Scientist: The target is a four helix bundle protein from Bacillaceae, with this sequence: MSVKEQYDRGMQEVRAFLKTETTWQDLTIEEFSEYSSLFKSLLLLSELVMREGVYPEEYLKEKLQLIYRSIKRLLF

The starting minibinder is: MSAAERKEAIAERVADLRDEVDEIVEEFRDAVERGEDDRETRRRIWRRFRRAAERYNDAEEEYEELMEELRR

Folding the sequences together gives this model.
Amino acid sequence: MSVKEQYDRGMQEVRAFLKTETTWQDLTIEEFSEYSSLFKSLLLLSELVMREGVYPEEYLKEKLQLIYRSIKRLLF
Amino acid sequence: MSAAERKEAIAERVADLRDEVDEIVEEFRDAVERGEDDRETRRRIWRRFRRAAERYNDAEEEYEELMEELRR
């Protein structure tokens, strides 16, 4: 699977996750800030891909896994 | 509008969302500092965050559609 295909699949999973209505939690400001920081990292990565076409294989894979894991932790 | 211009416009929407997320965090932090972080305030902040995520999803879908068009 190419780096682009890995990115596309990972982004589809994150987008589907963000659309779920089952994610309501009472978060502390600290937890919300952490989640928001990870979402901002996703937004920055997406922006770079859109503007520059950059798909750094190991960095992209690692960052997406961290973002996905953190989202699941905060919402379950 | 050219393909390059369309990609730039979509990317700029995503960049604007980073600013929106910062504003949402500051809104929540401000509410906590004032002792006003009740359930209604938290629900409103969470809805605002979810709308930012929804706008991101829209931008990604538009980007994917654009790339599909360019592949012919």

Every structure and outcome here comes from prediction, with no binding measured.

What does Lys7Arg/Val25Thr/Arg50Gln do to the binder?

Colleague: It ranks level with the starting design, which remains our reference. Gln50 gives up arginine's salt bridge to target Glu21 and its backbone hydrogen bonds. Meanwhile, Arg7 hydrogen-bonds to the target's Met50 backbone, and Thr25 trades packing on Phe32 for a hydrogen bond to Ser36. These changes may cancel.

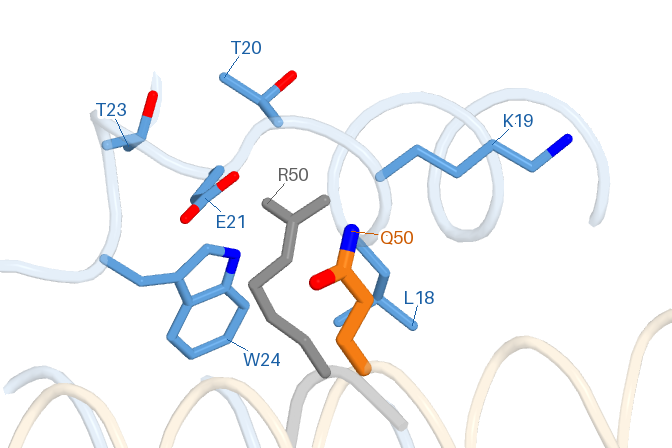
Binder mutation Arg50Gln near target Lys19, Thr20 and Glu21, with the old side chain gray, the new one orange and target residues blue. Each close-up shows one of several predicted models, with close polar atoms joined by dashes; a bond that most other predictions lack is treated as absent in the text.

Scientist: And Glu12Tyr/Asn57Tyr/Glu60Phe?

Colleague: There is no predicted change to speak of. The binder loses salt bridges from Glu12 to target Arg51 and from Glu60 to target Arg15. In exchange, Tyr57 lies against the target's Met11 and Arg15, and Phe60 against Tyr7, Ser46 and Met50, so aromatic packing perhaps compensates.

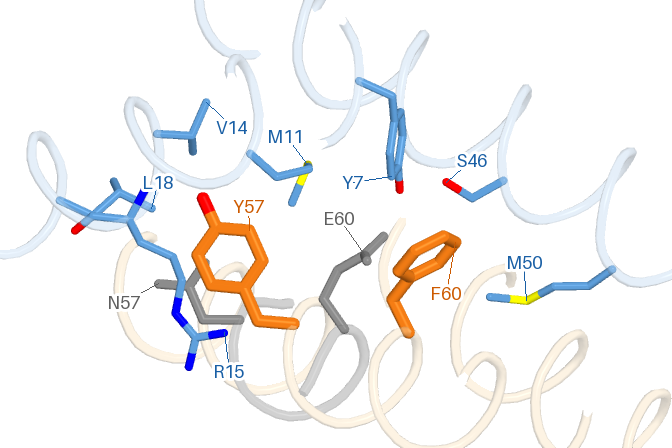
Binder mutations Glu60Phe and Asn57Tyr with target Tyr7, Met11, Arg15 and Met50.

Scientist: How does Ala11Trp/Arg42Ile/Tyr63Met fare?

Colleague: It is a large predicted loss, with no reliable bound structure. In the reference, binder Ala11 sits against target Met50 and Arg51, where tryptophan may not fit. But Ile42 also cannot make arginine's hydrogen bond to the target's Leu27 backbone, and Met63 replaces a ring resting on Met50, so the cause is unresolved.

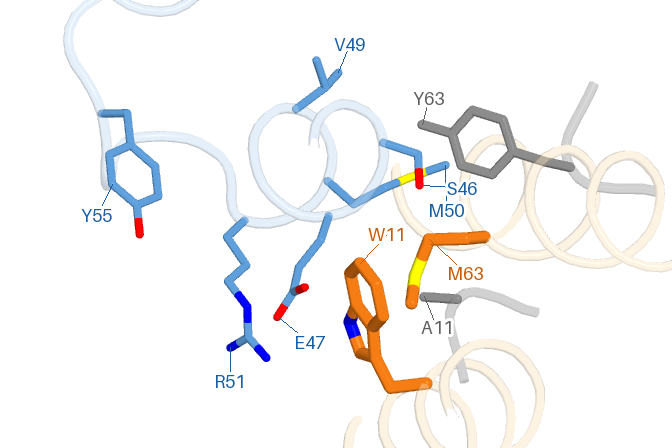
Binder mutations Ala11Trp and Tyr63Met with target Val49, Met50 and Arg51.

Scientist: What about Phe49Ser/Arg50Lys?

Colleague: The variant ranks about the same. On helix 2, Lys50 keeps the positive charge and the salt bridge to target Glu21. Phe49 touches the target's Phe32, Tyr35, Ser36 and Phe39, while serine reaches only Phe32. The contacts don't explain why shedding that packing costs so little.

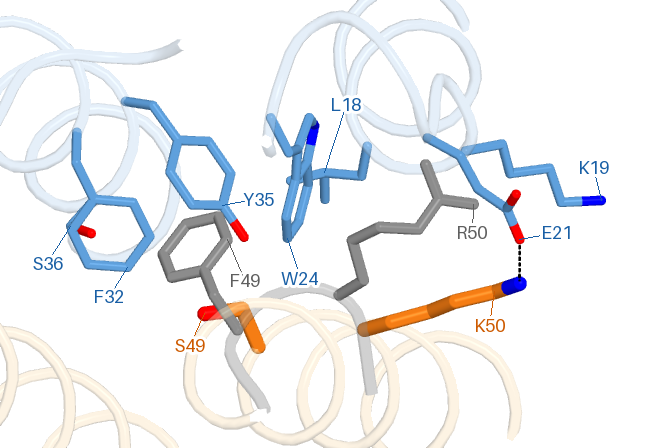
Binder mutations Arg50Lys and Phe49Ser with target Glu21, Phe32, Tyr35 and Ser36.

Scientist: What happens with Trp46Leu/Glu60Val?

Colleague: The prediction is essentially unchanged. Leu46 keeps tryptophan's contact with target Trp24, leaves Leu75 and picks up Gln25 and Phe32, so a smaller hydrophobic residue seems adequate. Val60 forfeits the salt bridge to target Arg15 and the hydrogen bond to Ser46, suggesting neither is essential.

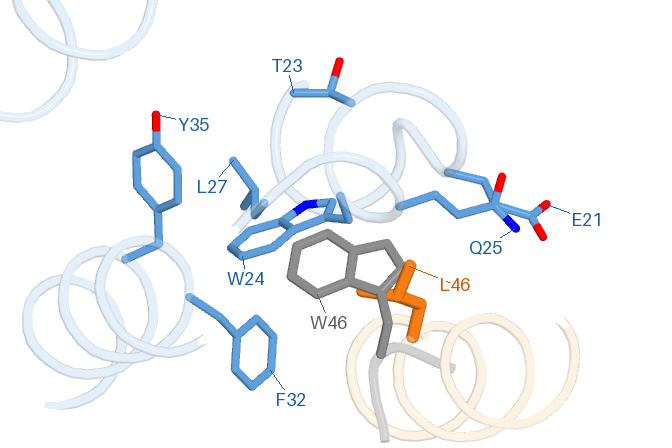
Binder mutation Trp46Leu with target Trp24, Gln25 and Phe32.

Scientist: Suppose we take Ala11Met/Arg18Asp/Tyr63Leu.

Colleague: That is expected to be a much weaker binder, and no trustworthy complex emerges. Binder Arg18 lies across target Leu43 and Leu44 and pairs with Glu47. Aspartate would put a negative charge beside that glutamate, with little hydrocarbon for the leucines. Enlarging binder Ala11 or removing the Tyr63 ring could also contribute.

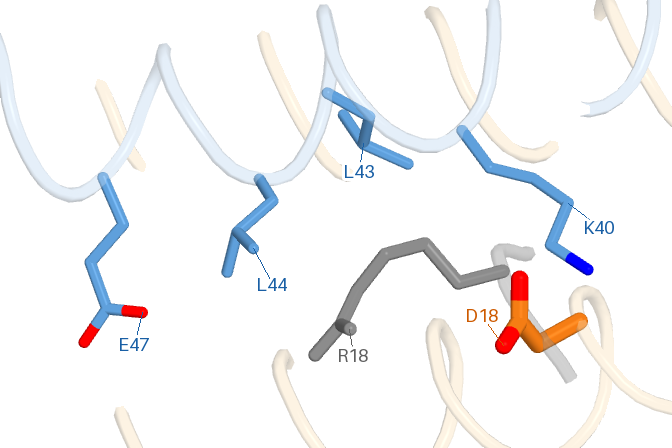
Binder mutation Arg18Asp with target Lys40, Leu43, Leu44 and Glu47.

Scientist: Where does Ala15Asn/Glu60Thr/Tyr63Trp land?

Colleague: It ranks alongside the reference. Asn15 rests on target Glu47, which alanine only grazes, and Trp63 covers target Val49 as well as Met50. Thr60 drops glutamate's polar bonds and makes little contact. Position 60 looks permissive, and position 63 accepts a larger ring.

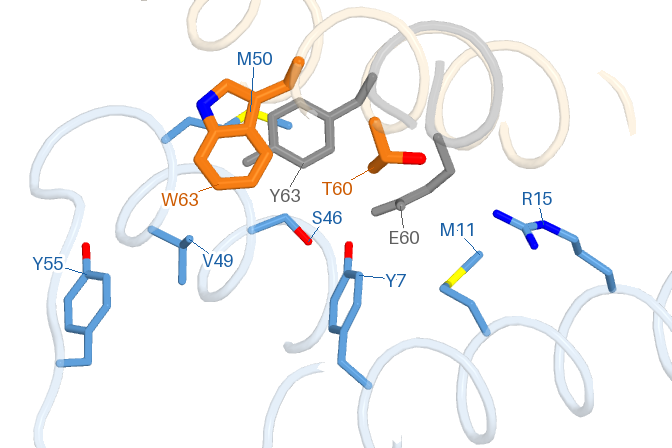
Binder mutations Glu60Thr and Tyr63Trp with target Tyr7, Arg15, Val49 and Met50.

Scientist: And Phe28Tyr/Glu60Phe?

Colleague: Neither a gain nor a loss is predicted. Tyr28 still meets target Ile29 and Phe32, though no longer Thr28. Phe60 leans on the target's Met11, Arg15 and Met50, apparently swapping polar bonds for packing of similar value.

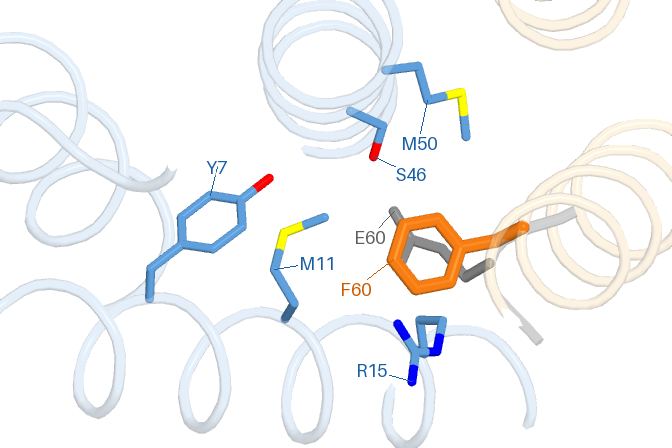
Binder mutation Glu60Phe with target Met11, Arg15 and Met50.

Scientist: What comes of Val14Glu/Arg42Tyr/Glu64Asp?

Colleague: It ranks far lower, without a dependable binding pose. Binder Val14 nestles against target Leu43 and Met50, and burying a charge there, near Glu47, is a plausible cause. Still, the variant also replaces Arg42, which bonds to the target backbone, and shortens Glu64, the partner of target Arg15.

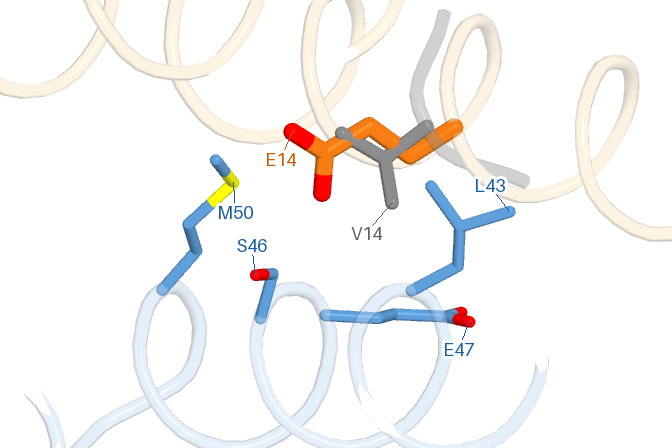
Binder mutation Val14Glu with target Leu43, Glu47 and Met50.

Scientist: How about Ala15Leu/Ala53Phe?

Colleague: This is a predicted gain, and it becomes the reference. Phe53 keeps alanine's contacts with target Leu18 and Phe39 and extends to Arg15, while Leu15 settles against target Glu47. Binder Arg18 and Arg50 lose their salt bridges, so fuller packing probably outweighs them, though neither mutation can be credited alone.

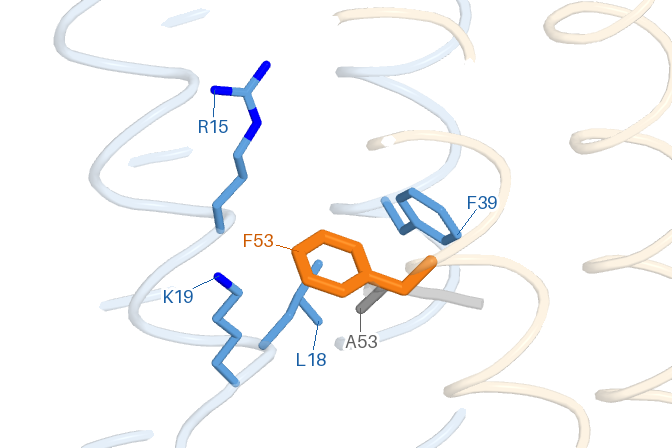
Binder mutation Ala53Phe with target Arg15, Leu18 and Phe39.

Scientist: From there, what does Lys7Asn/Ala52His/Tyr56Met do?

Colleague: The predicted loss is large, and the binder cannot be placed with confidence. Its Tyr56 contacts target Met11, Phe39 and Leu43 and hydrogen-bonds to Ser46. Methionine lacks both ring and hydroxyl, and His52 might crowd target Phe39. Binder Lys7 only brushes Met50, making it a less likely cause.

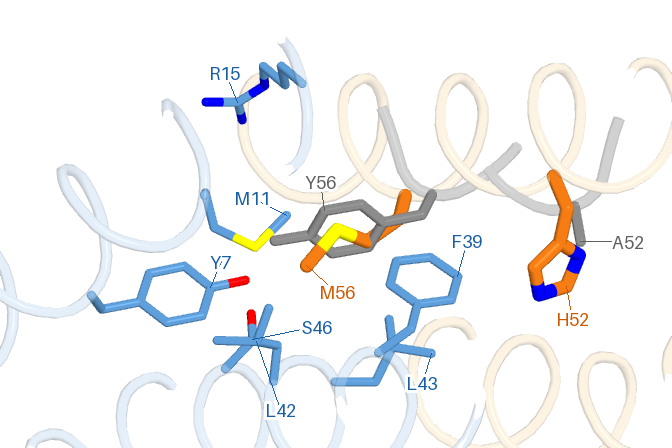
Binder mutations Tyr56Met and Ala52His with target Met11, Phe39, Leu43 and Ser46.

Scientist: And Ala11His/Phe53Asp?

Colleague: We should expect a far weaker binder, with no credible bound arrangement. Asp53 would replace a ring with a charge against hydrophobic target Leu18 and Phe39. His11 also adds bulk beside target Arg51. Either could be responsible.

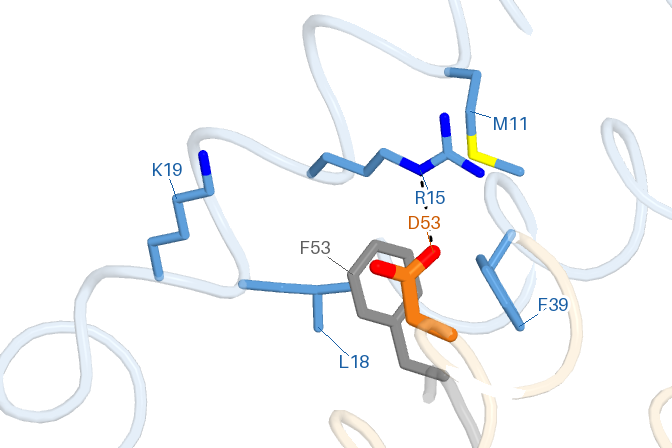
Binder mutation Phe53Asp with target Arg15, Leu18 and Phe39.

Scientist: What is the outcome for Glu12Asn/Trp46Met/Ala59Ile?

Colleague: It ranks higher, so all three mutations carry forward. Trp46 touches just target Trp24 in the outgoing reference, whereas flexible Met46 reaches Phe17, Trp24 and Phe32. That fit among aromatic rings may help, though it isn't isolated. Asn12 replaces a salt bridge to target Arg51 with a hydrogen bond, Ile59 scarcely meets Met50, and binder Arg18 pairs with target Glu47 again.

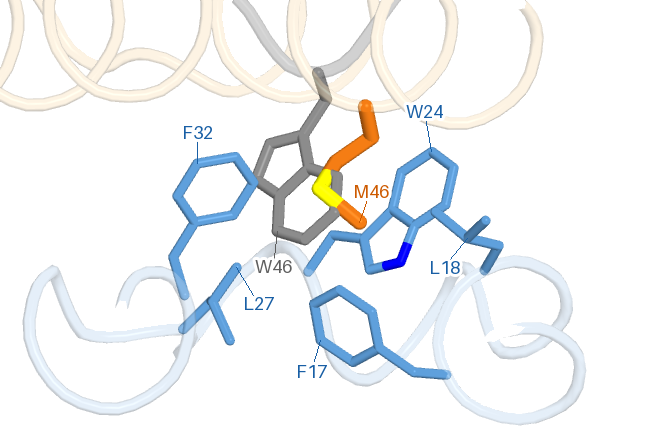
Binder mutation Trp46Met with target Phe17, Trp24 and Phe32.

Scientist: How does Arg42Lys/Arg43Lys/Met46Leu compare?

Colleague: It ranks lower. Binder Arg42 hydrogen-bonds to the backbone of target Trp24, Gln25 and Leu27, but lysine, with its smaller charged tip, keeps only the Leu27 bond. Lys43 gains packing on target Trp24, and Leu46 retains methionine's partners while adding Leu27, which makes the lost hydrogen bonds the likelier explanation.

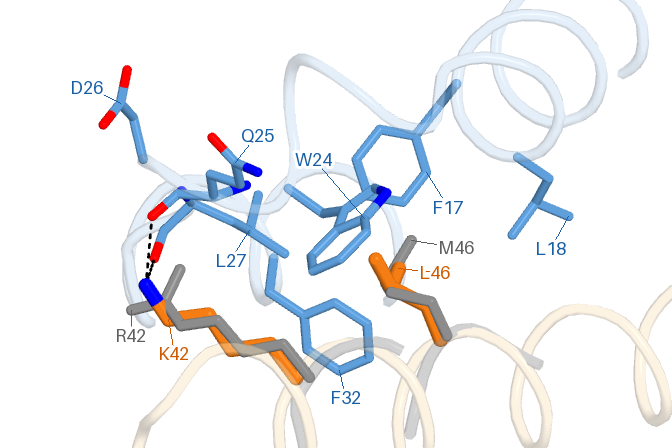
Binder mutations Met46Leu and Arg42Lys with target Trp24, Gln25, Leu27 and Phe32.

Scientist: What about Ala11Leu/Ile45Pro?

Colleague: That brings a large predicted loss. Pro45 abandons isoleucine's contact with target Phe32 and probably distorts helix 2. Leu11 adds target Glu47 to its Arg51 contact, but neighboring binder Asn12 loses its hydrogen bond to Arg51. Every variant enlarging position 11 so far ranks far lower, though each carries another plausible cause.

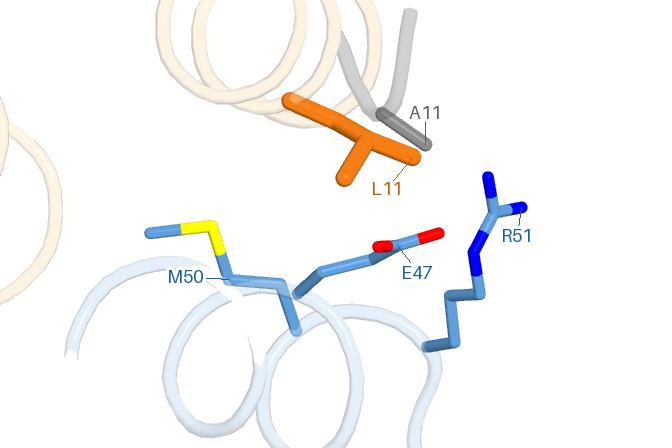
Binder mutation Ala11Leu with target Glu47, Met50 and Arg51.

Scientist: And Arg18Val/Asn57Glu/Glu64Asp?

Colleague: It is expected to be a stronger binder and takes over as the reference. Val18 gives up the salt bridge to target Glu47 but sits against Lys40, Leu43 and Leu44, a surface suited to a compact hydrophobic residue. Glu57 forms a salt bridge with target Arg15, which asparagine hardly reaches. Either may help, while position 64 has no lasting target contact before or after.

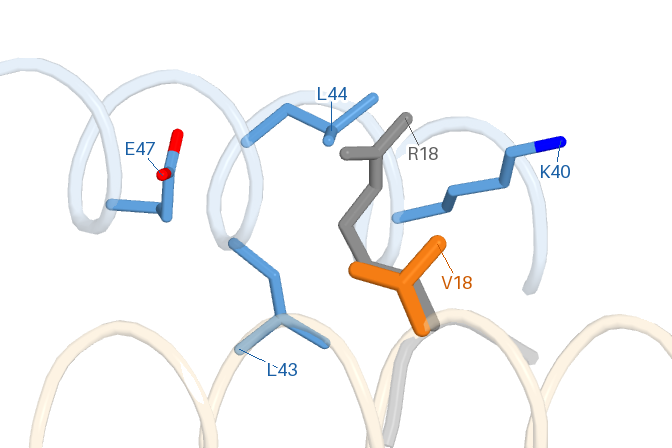
Binder mutation Arg18Val with target Lys40, Leu43, Leu44 and Glu47.

Scientist: What does Leu15Tyr/Phe28Tyr/Arg42Lys give?

Colleague: A predicted loss. Tyr15 adds contact with target Leu44, and Tyr28 adds a hydrogen bond to the Leu27 backbone. However, Lys42 loses arginine's bond to the target's Trp24 backbone, and binder Glu60 loses a salt bridge to target Lys4. Both variants containing Arg42Lys rank lower, which suggests that arginine matters without proving it.

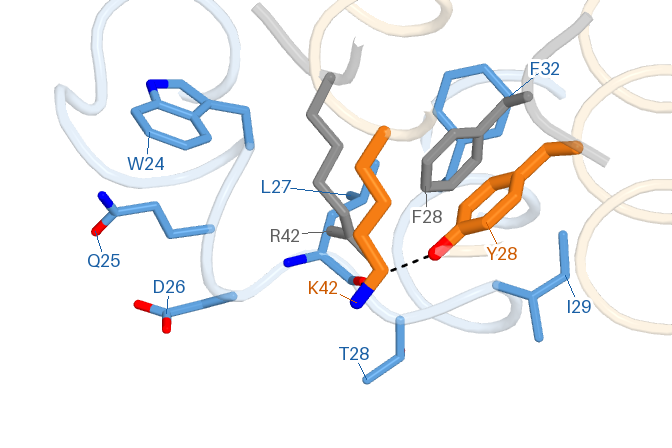
Binder mutations Phe28Tyr and Arg42Lys with target Trp24, Leu27, Ile29 and Phe32.

Scientist: And Ile59Val/Tyr63Leu?

Colleague: This variant ranks lower than the reference. Val59 loses isoleucine's faint contact with target Met50, while Leu63 still touches it. Smaller side chains may cover that methionine less well. Binder Glu8 also loses its salt bridge to target Arg51, and binder Leu17 and Asp22 lose packing, so the effect may be indirect.

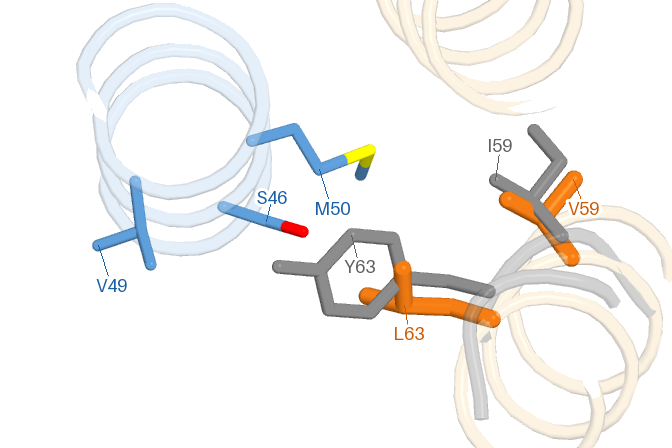
Binder mutations Tyr63Leu and Ile59Val with target Ser46, Val49 and Met50.

Scientist: Which design is best overall?

Colleague: The one carrying Glu12Asn/Ala15Leu/Arg18Val/Trp46Met/Ala53Phe/Asn57Glu/Ala59Ile/Glu64Asp. It ranks far higher than the start, with a confidently predicted interface, and its sequence is: MSAAERKEAIANRVLDLVDEVDEIVEEFRDAVERGEDDRETRRRIMRRFRRAFERYEDIEEEYDELMEELRR

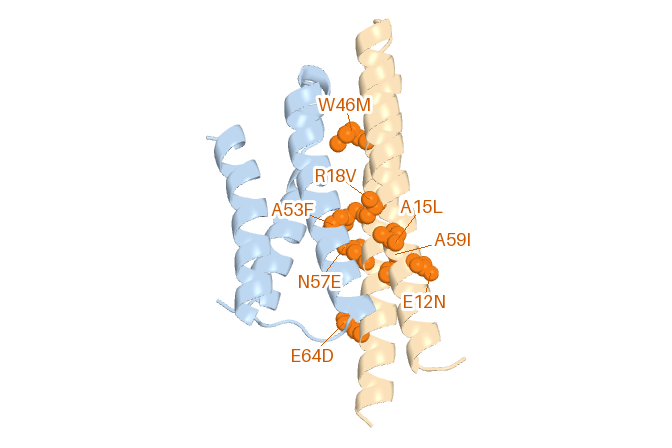
The whole final complex, with the target pale blue, the binder pale orange and side chains that differ from the start as orange spheres.

Scientist: So what does this target want from a binder?

Colleague: The predictions favor hydrophobic packing along both helices. On helix 1, that means compact Val14 and Val18 around target Leu43, Leu15 against Glu47, and Ile24, Val25 and Phe28 on Phe32. On helix 2, they favor Met46 among the target's Phe17, Trp24 and Phe32, aromatic Phe53 and Tyr56 around Met11 and Phe39, and a ring at 63 over Met50.

Among polar residues, they favor binder Arg42 bonding to the target backbone around Trp24 and Leu27, and Glu57 facing target Arg15. Binder Glu8 and Asp22 complement target Arg51 and Lys40. Positions 49, 50 and 60 appear tolerant, at least in the starting design.

Since the mutations come in groups, the cautions are inferences. The predictions favor keeping binder position 11 small, and avoiding acidic residues at 14, 18 and 53, proline at 45, and the replacement of Arg42 or Tyr56.